Mutating a minibinder against a Fibrobacter PIN domain-containing protein

The target is a PIN domain-containing protein from Fibrobacter, or possibly one domain of it: MIKSIEQSRILFLDSGPLVRLLQMHPDYYPIVSGVLDGVYENNVQVLVSSVTLFEICKKAYGANDGVLARQYREFFEKSANVRLCEVNADVSLKAAELFAAAARTNHKLTEAESLRLATAFVNGADCILSECANFRDATDALVVTLDEL

The starting binder has 72 residues: MTEEEKKRKAKMMKNAADLLRKQAKRLNGVTKEQTEAVVKGFNEAMDAIGYDEEEMTRILWYQKSVLYSFAN

Predicted structure:
Amino acid sequence: MIKSIEQSRILFLDSGPLVRLLQMHPDYYPIVSGVLDGVYENNVQVLVSSVTLFEICKKAYGANDGVLARQYREFFEKSANVRLCEVNADVSLKAAELFAAAARTNHKLTEAESLRLATAFVNGADCILSECANFRDATDALVVTLDEL
Amino acid sequence: MTEEEKKRKAKMMKNAADLLRKQAKRLNGVTKEQTEAVVKGFNEAMDAIGYDEEEMTRILWYQKSVLYSFAN
Repeated sequence: MIKSIEQSRILFLDSGPLVRLLQMHPDYYPIVSGVLDGVYENNVQVLVSSVTLFEICKKAYGANDGVLARQYREFFEKSANVRLCEVNADVSLKAAELFAAAARTNHKLTEAESLRLATAFVNGADCILSECANFRDATDALVVTLDEL
Repeated sequence: MTEEEKKRKAKMMKNAADLLRKQAKRLNGVTKEQTEAVVKGFNEAMDAIGYDEEEMTRILWYQKSVLYSFAN
């Protein structure tokens, strides 16, 4: 699985794995960090959704810690092989399509999941690292979950 | 702290040191001596608190800002 990620051209890094990395998770930090080392060494472009930025910064602002929120943003801006992707009109339309399609299945997507997955789709990710197994039913991209690694 | 919390905190501290060192390698003008001083400062601040994941996160991100202050 890790070699499949390293052979991808564009990896979308979803909120779950990213949070594990940023918060020093005892068990998952080494796994995610190892994946990111490999993709860096293999010149894989990493995409992160601005929805993920919203999710982590919402918590920081809720704790009245705007400094932390700015530091999270700076981390993405200072990471050379990482691109922070906008929620633009194309992403919004794709998210609505994905949300509606998933509603017809046993593997529904939340609004936030739809927007994150749409970000990956619109920006051409061929691999997704996430904690959301439901993404597998909604995309042709290779979806890898942390529990598989 | 409980024994489980001690073990979890130690793992988090090891992971944080790894993160700080990797970030430093990717910044211009940050020396190894500066990096290890930041890691030392992080470890000392972590040793001064009990188990509190929010405060540990804040300490990490403060030390990342110190690390960035050394960059060109």

Every verdict on binding below comes from a computed assessment of a predicted structure, and nothing has been measured.

1. What is the expected binding outcome of the binder mutations Ala16→Met + Thr57→Trp, relative to the starting design? Binding is predicted to be greatly impaired. Ala16, on the binder's first helix, rests against target Met24, while Thr57, on the third, grazes target Gln23, Met24 and Tyr72. With both enlarged, the binder cannot be placed reliably on the target. Crowding around Met24 is a plausible cause, though either mutation could be responsible. The starting design stays.

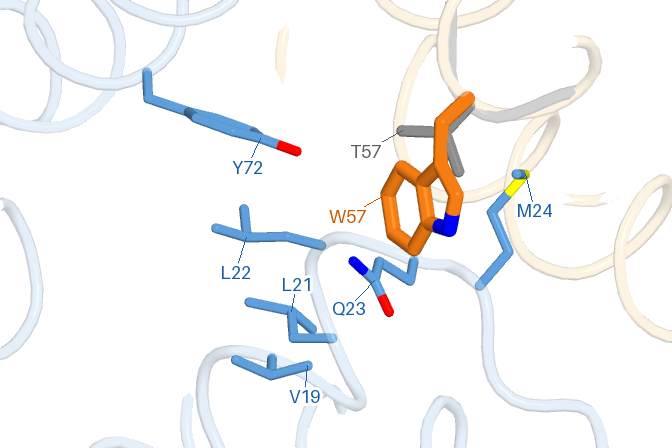
Thr57→Trp laid onto the earlier design's pose, with the old side chain in gray, the new one in orange and target residues, including Gln23, Met24 and Tyr72, in blue. Throughout, dashed lines are the polar contacts of just the one model drawn; the discussion ignores those that don't recur across predictions.

2. What happens to binding in the Arg8→Ile + Glu54→Lys + Arg58→Tyr variant? It is predicted to fall sharply. Binder Arg8 lies against target Pro26, Glu54 has no steady partner, and Arg58 forms a salt bridge with target Asp65. The variant yields no trustworthy complex and is dropped. Losing that charge pair may contribute, but this step does not isolate it.

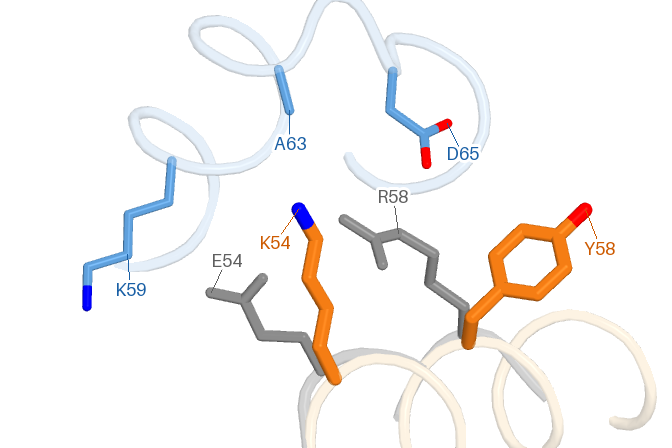
Arg58→Tyr + Glu54→Lys, with target Lys59, Ala63 and Asp65.

3. How does Met56→Tyr + Trp61→Met compare with the best design so far? It is predicted to outperform it by a wide margin. On the binder's third helix, position 56 only brushes target Met24 before and after. Met61 keeps the tryptophan's packing against target Leu68, Gln71, Tyr72 and Phe75, but gives up contact with Leu22 and a backbone hydrogen bond to Gln71. Elsewhere, binder Asn15 and Gln23 gain hydrogen bonds to target Tyr29 and Ser79 respectively, binder Phe42 meets target Met24, and binder Lys11 loses its salt bridge to target Asp27. Flexible methionine may fit this largely hydrophobic patch better than a rigid indole. Both mutations are carried forward.

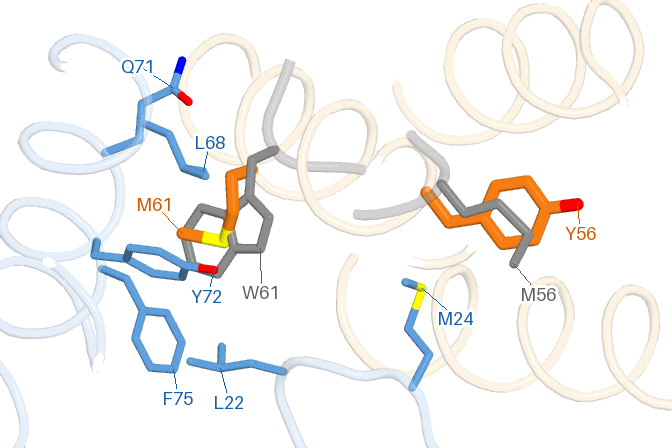
Trp61→Met + Met56→Tyr, with target Leu22, Met24, Leu68, Gln71, Tyr72 and Phe75.

4. Suppose you are deciding whether to order Met12→Arg + Asn15→His + Tyr62→Arg: should it bind better or worse? Far worse, by prediction, so it is set aside. Binder Met12 covers target Met24 and Pro26, Asn15 hydrogen-bonds to the target backbone at Met24 and His25, and Tyr62 skims target Gln71. None of the replacements holds a steady contact. Losing the grip on the target's Met24–Pro26 loop seems the likeliest explanation.

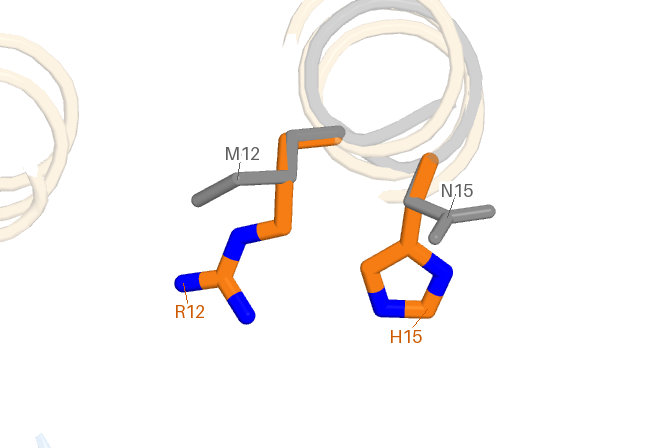
Asn15→His + Met12→Arg, with the old binder laid onto the new pose and no target residue near enough to draw.

5. Is Met61→Thr affinity-enhancing, affinity-reducing or affinity-neutral? It is modelled as strongly affinity-reducing. Binder Met61 sits among target Leu68, Gln71, Tyr72 and Phe75, and with threonine no convincing bound arrangement emerges. A short, branched, polar side chain probably cannot fill that patch. Met61 stays.

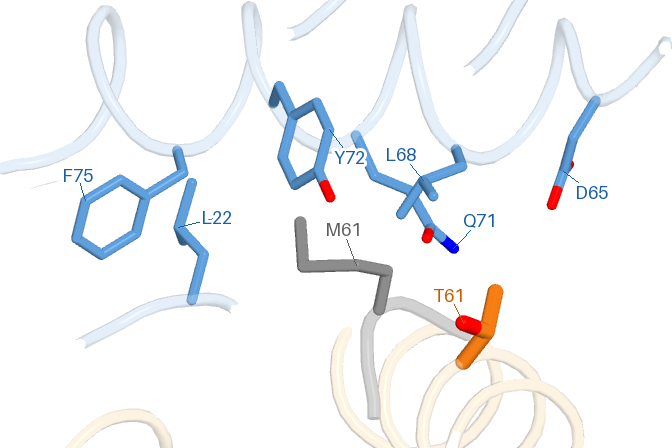
Met61→Thr, with target residues including Leu68, Gln71, Tyr72 and Phe75.

6. Does Asn15→Ser strengthen or weaken the complex? It is predicted to weaken it severely. Besides bonding to the backbone of target Met24 and His25, binder Asn15 nestles against target Met24 and Tyr29. The serine variant has no dependable placement. Serine is also polar, but is probably too short to reproduce the amide's hydrogen bonds. Asn15 is retained.

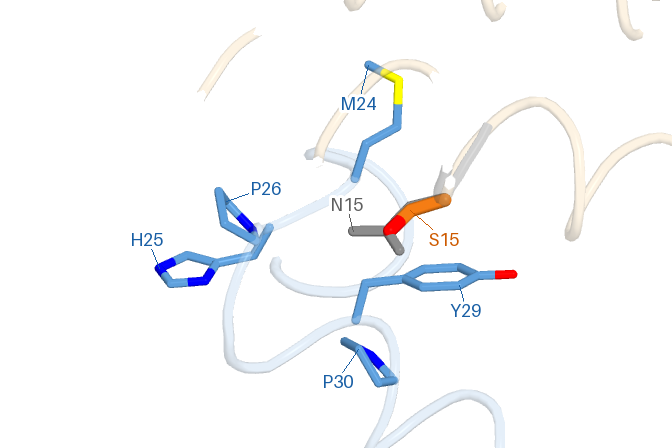
Asn15→Ser laid onto the earlier design's pose, near target Met24, His25 and Tyr29.

7. What outcome is expected for Arg8→Phe + Asn15→Ile relative to the best design so far? Predicted binding is greatly impaired, and neither mutation is kept. The modelled complex is too uncertain to show whether Phe8 takes over Arg8's contact with target Pro26. Isoleucine's side chain cannot hydrogen-bond to the target loop, and step 6 suggests that losing Asn15 could be enough to explain the result.

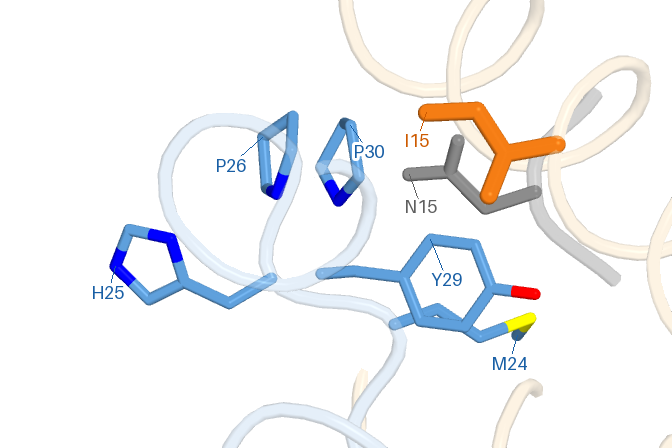
Asn15→Ile, with target Met24, His25, Pro26, Tyr29 and Pro30.

8. What happens to binding with Ala16→Met + Asp18→Glu + Leu27→Ala? It goes down steeply in the prediction. Binder Asp18 hydrogen-bonds to target Tyr29 and Ser33, and Leu27, in a binder loop, just reaches target Lys78. The variant finds no clear position on the target and is discarded. It shares Met16 with step 1, again suggesting crowding at target Met24, although the longer glutamate could also upset the hydrogen bonds.

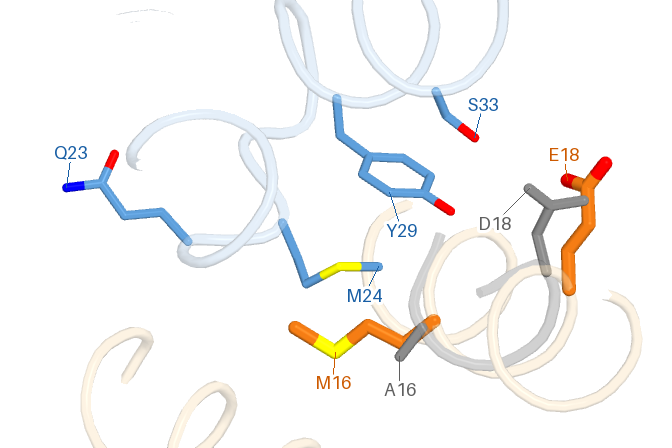
Asp18→Glu + Ala16→Met, with target Gln23, Met24, Tyr29 and Ser33.

9. How does Asn15→Gly + Asp18→Gly + Ser65→Val measure up to the best design so far? It is predicted to underperform badly and is not kept. The mutations remove binder side chains that hydrogen-bond to the target's loop backbone, Tyr29, Ser33 and Glu74, and no credible complex remains. The glycines may also loosen the first helix, but these effects cannot be separated.

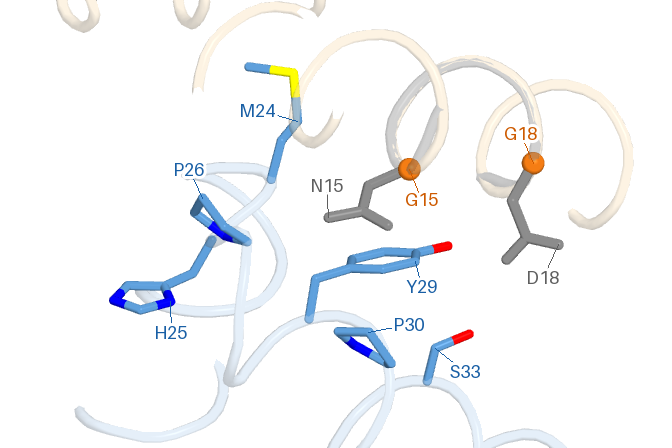
Asn15→Gly + Asp18→Gly laid onto the earlier design's pose, near target Met24, His25, Tyr29 and Ser33.

10. If you ordered Ala16→Gly, should you expect better or worse binding? Better; predicted binding improves. Without its methyl group, binder position 16 only grazes target Met24. Binder Leu19 now reaches target Leu21 and binder Glu54 forms a salt bridge with target Lys59, while binder Gln23 loses its bond to target Ser79. Glycine usually costs helix stability, but here the extra room may let the surfaces settle together. Gly16 is carried forward.

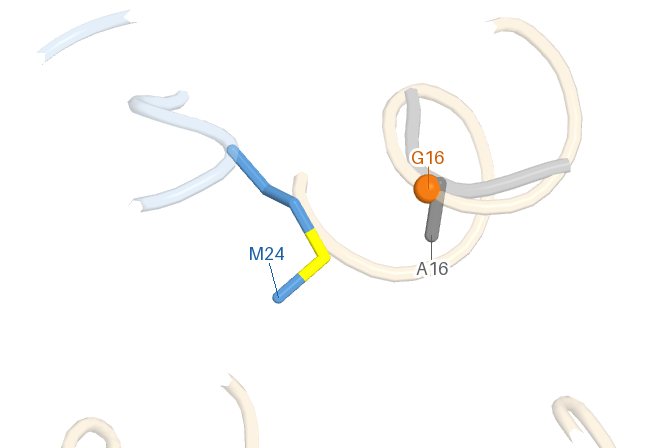
Ala16→Gly beside target Met24.

11. Does Arg26→Met + Thr57→Gln enhance affinity, reduce it or leave it alone? It greatly reduces predicted affinity. Binder Arg26 pairs with target Asp37 and leans on Tyr40, whereas Met26 meets target Phe75 and the backbone of Ala80, suggesting a shifted binder. Gln57 loses threonine's light contacts around target Leu22, and the bridge from binder Glu54 to target Lys59 disappears. Either mutation could be the cause, and neither is kept.

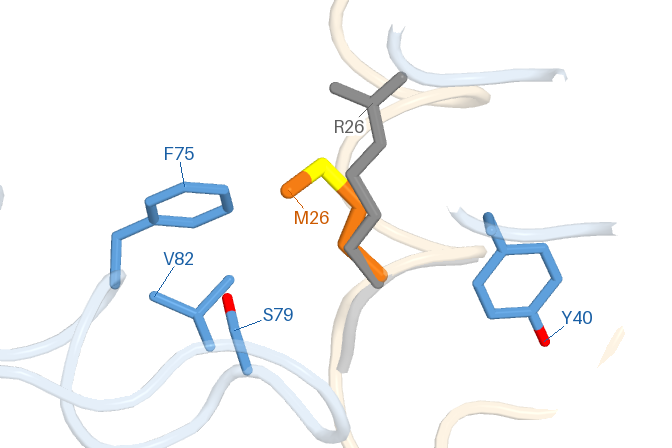
Arg26→Met, with the old binder laid onto the new pose, near target Tyr40, Phe75, Ser79 and Val82.

12. Does Tyr56→Met strengthen or weaken the complex? It is predicted to do neither. Both binder side chains merely skim target Met24. Since this reverses part of step 3 at no evident cost, Trp61→Met probably supplied that gain. The best design so far keeps Tyr56.

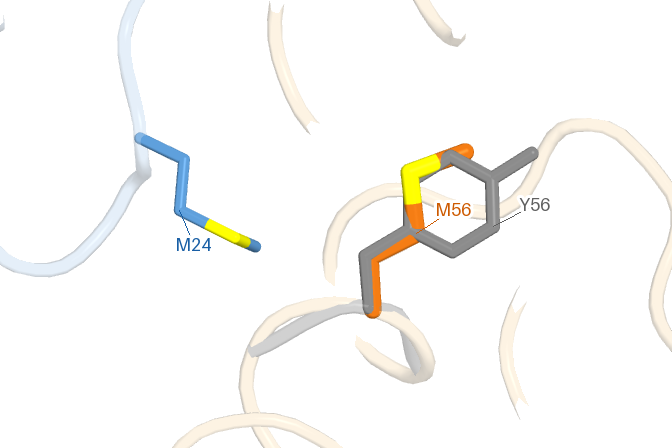
Tyr56→Met beside target Met24.

13. What is the expected outcome of Met12→Val + Leu19→Phe + Lys64→Leu? Binding is predicted to improve. Binder Val12 preserves contact with target Met24 and Pro26, and Leu64, like the lysine, lies against target Phe75. Binder Phe19 keeps target Leu21 and Tyr29 and extends to Leu22 and Phe75. Binder Thr57 gains a hydrogen bond to the backbone of target Leu22 and packing against Tyr72, and binder Leu60 reaches Leu22, while binder Ser65 loses its bond to target Glu74. Fuller hydrophobic packing plausibly explains the gain, though no single mutation can claim it. All three are carried forward.

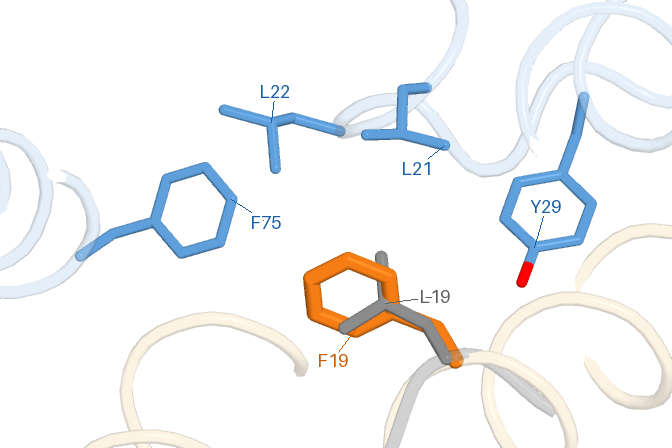
Leu19→Phe, with target Leu21, Leu22, Tyr29 and Phe75.

14. What happens to binding in the Lys11→His + Phe42→Trp + Leu64→Phe variant? It is expected to go down. These positions, one on each binder helix, keep their respective target partners Pro26, Met24 and Phe75. Binder Met61 and Ser65 gain contacts, but binder Val12, Leu60 and Tyr68 lose target Pro26, Leu22 and Glu74 respectively. The bulkier rings may push their neighbours away from the target. The variant is dropped.

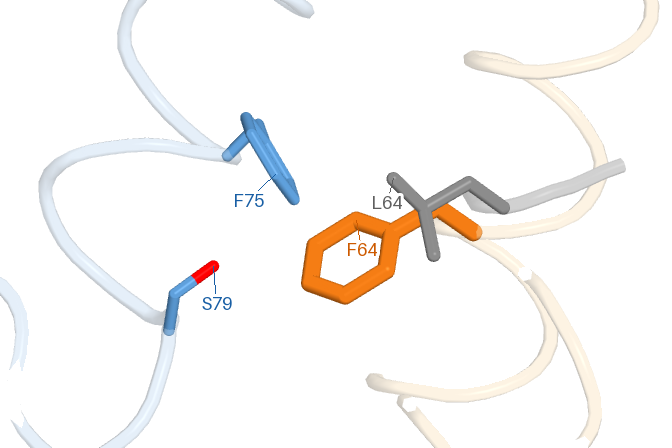
Leu64→Phe, with target Phe75 and Ser79.

15. How does Arg8→Val + Phe19→Tyr compare with the best design so far? It is predicted to roughly match it. Binder Val8 still meets target Pro26, and Tyr19 holds target Leu21, Tyr29 and Phe75 while releasing Leu22, which binder Met61 picks up. Either aromatic ring appears acceptable at position 19. The design is left unchanged.

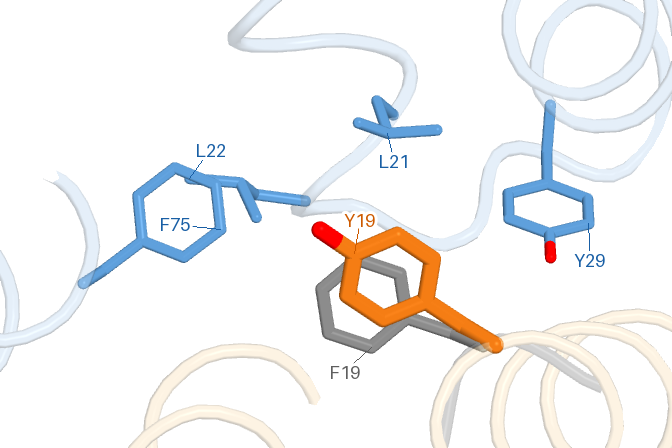
Phe19→Tyr, with target Leu21, Leu22, Tyr29 and Phe75.

16. You are considering ordering Val12→Tyr + Lys22→Arg: would it bind better or worse? Neither; predicted binding is about the same. Binder Tyr12 covers target Met24 and Pro26 as valine does, and Arg22 preserves the hydrogen bond to target Ser33 and the salt bridge to Asp37. These conserved roles may explain the tie, even though binder Thr57 and Leu60 lose contacts and Asp18 gains a hydrogen bond. Val12 and Lys22 stay.

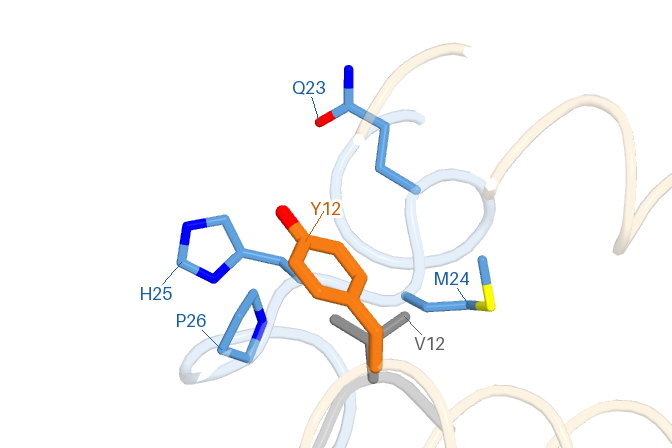
Val12→Tyr, with target Gln23, Met24, His25 and Pro26.

17. Is Tyr56→Phe + Ser65→Met affinity-enhancing, affinity-reducing or affinity-neutral? It is computed to be about neutral. Binder position 56 remains at the fringe of target Met24, while Met65 settles against target Gln71 and Glu74, which serine hardly reaches. Added packing against such polar residues may be worth little. Neither mutation is adopted.

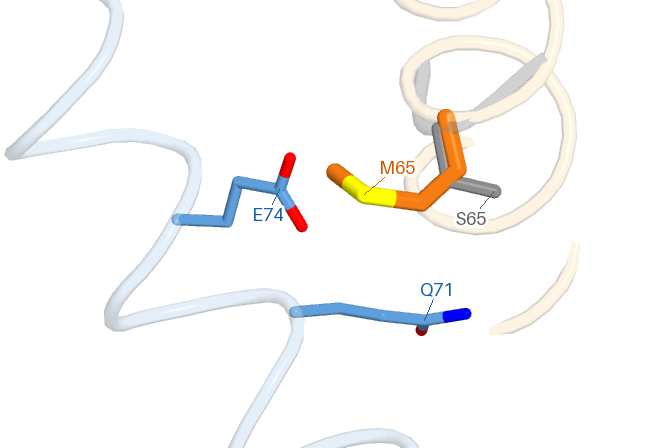
Ser65→Met, with target Gln71 and Glu74.

18. Does Arg26→Leu strengthen or weaken the complex? Neither, according to the prediction. Binder Leu26 keeps contact with target Tyr40 but cannot form the salt bridge to Asp37, and binder Thr57 loses its bond to the target backbone. The bridge thus looks dispensable, so its loss alone is unlikely to explain step 11. Arg26 remains.

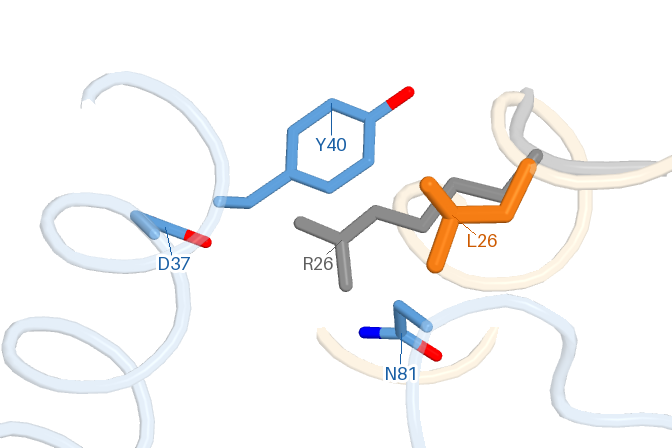
Arg26→Leu, with target Asp37, Tyr40 and Asn81.

19. What binding outcome is expected for Gly16→Phe + Tyr62→His? Binding is predicted to be greatly impaired. Binder position 62 only brushes target Gln71 either way. Phe16 presses against target Met24, while binder Asn15 loses its bonds to the backbone of target Met24 and His25, and binder Val12 leaves target Pro26. The ring probably wedges the helix away from the loop, outweighing contacts gained by binder Met61 and Ser65, although it is not tested alone. The variant is rejected.

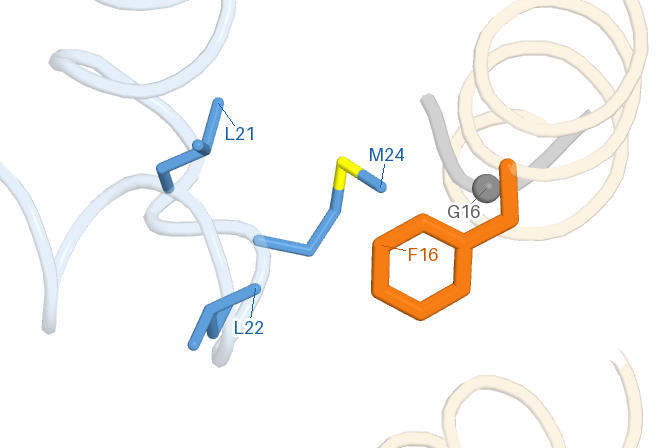
Gly16→Phe, with target Leu21, Leu22 and Met24.

The best design overall comes from step 13 and is predicted to bind far better than the start. It carries Met12→Val + Ala16→Gly + Leu19→Phe + Met56→Tyr + Trp61→Met + Lys64→Leu, and its interface is modelled with confidence.

Its sequence is: MTEEEKKRKAKVMKNGADFLRKQAKRLNGVTKEQTEAVVKGFNEAMDAIGYDEEEYTRILMYQLSVLYSFAN

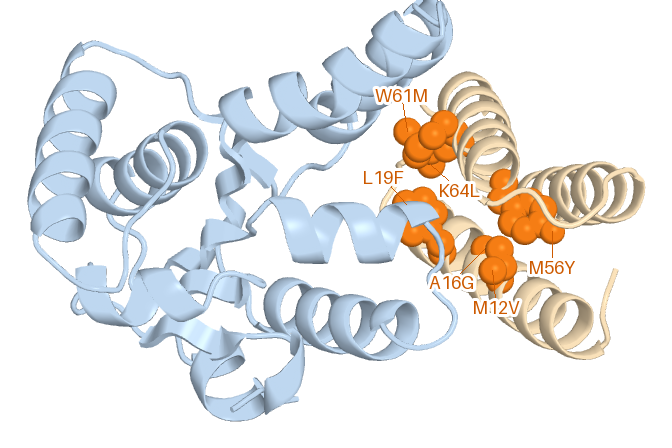
The whole final complex, with the target in pale blue, the binder in pale orange and the side chains that differ from the start as orange spheres.

The predictions favor a binder whose first helix fits closely against the target's Met24–Pro26 loop. That means asparagine at binder position 15, to bond with the loop backbone, and minimal bulk at 16, where glycine beats alanine. They also favor hydrophobic cover for target Leu21, Leu22, Tyr29, Leu68, Tyr72 and Phe75. Methionine at binder position 61 supplies part of it, along with an aromatic ring at 19 and leucine at 64, though the benefit of the latter two is seen only in combination. Binder Asp18, Lys22, Thr57 and Arg58 make polar contacts with target Tyr29, Asp37, the Leu22 backbone and Asp65 respectively, and are sensible to preserve, although none is tested alone.

Binder positions 8, 12, 26, 56 and 65 accept at least some substitutions with little predicted change, and arginine can stand in at 22. The predictions argue against replacing Asn15 or shortening Met61 to threonine. Less directly, they also argue against large side chains at 16 or 57, and against enlarging 42 and 64 together.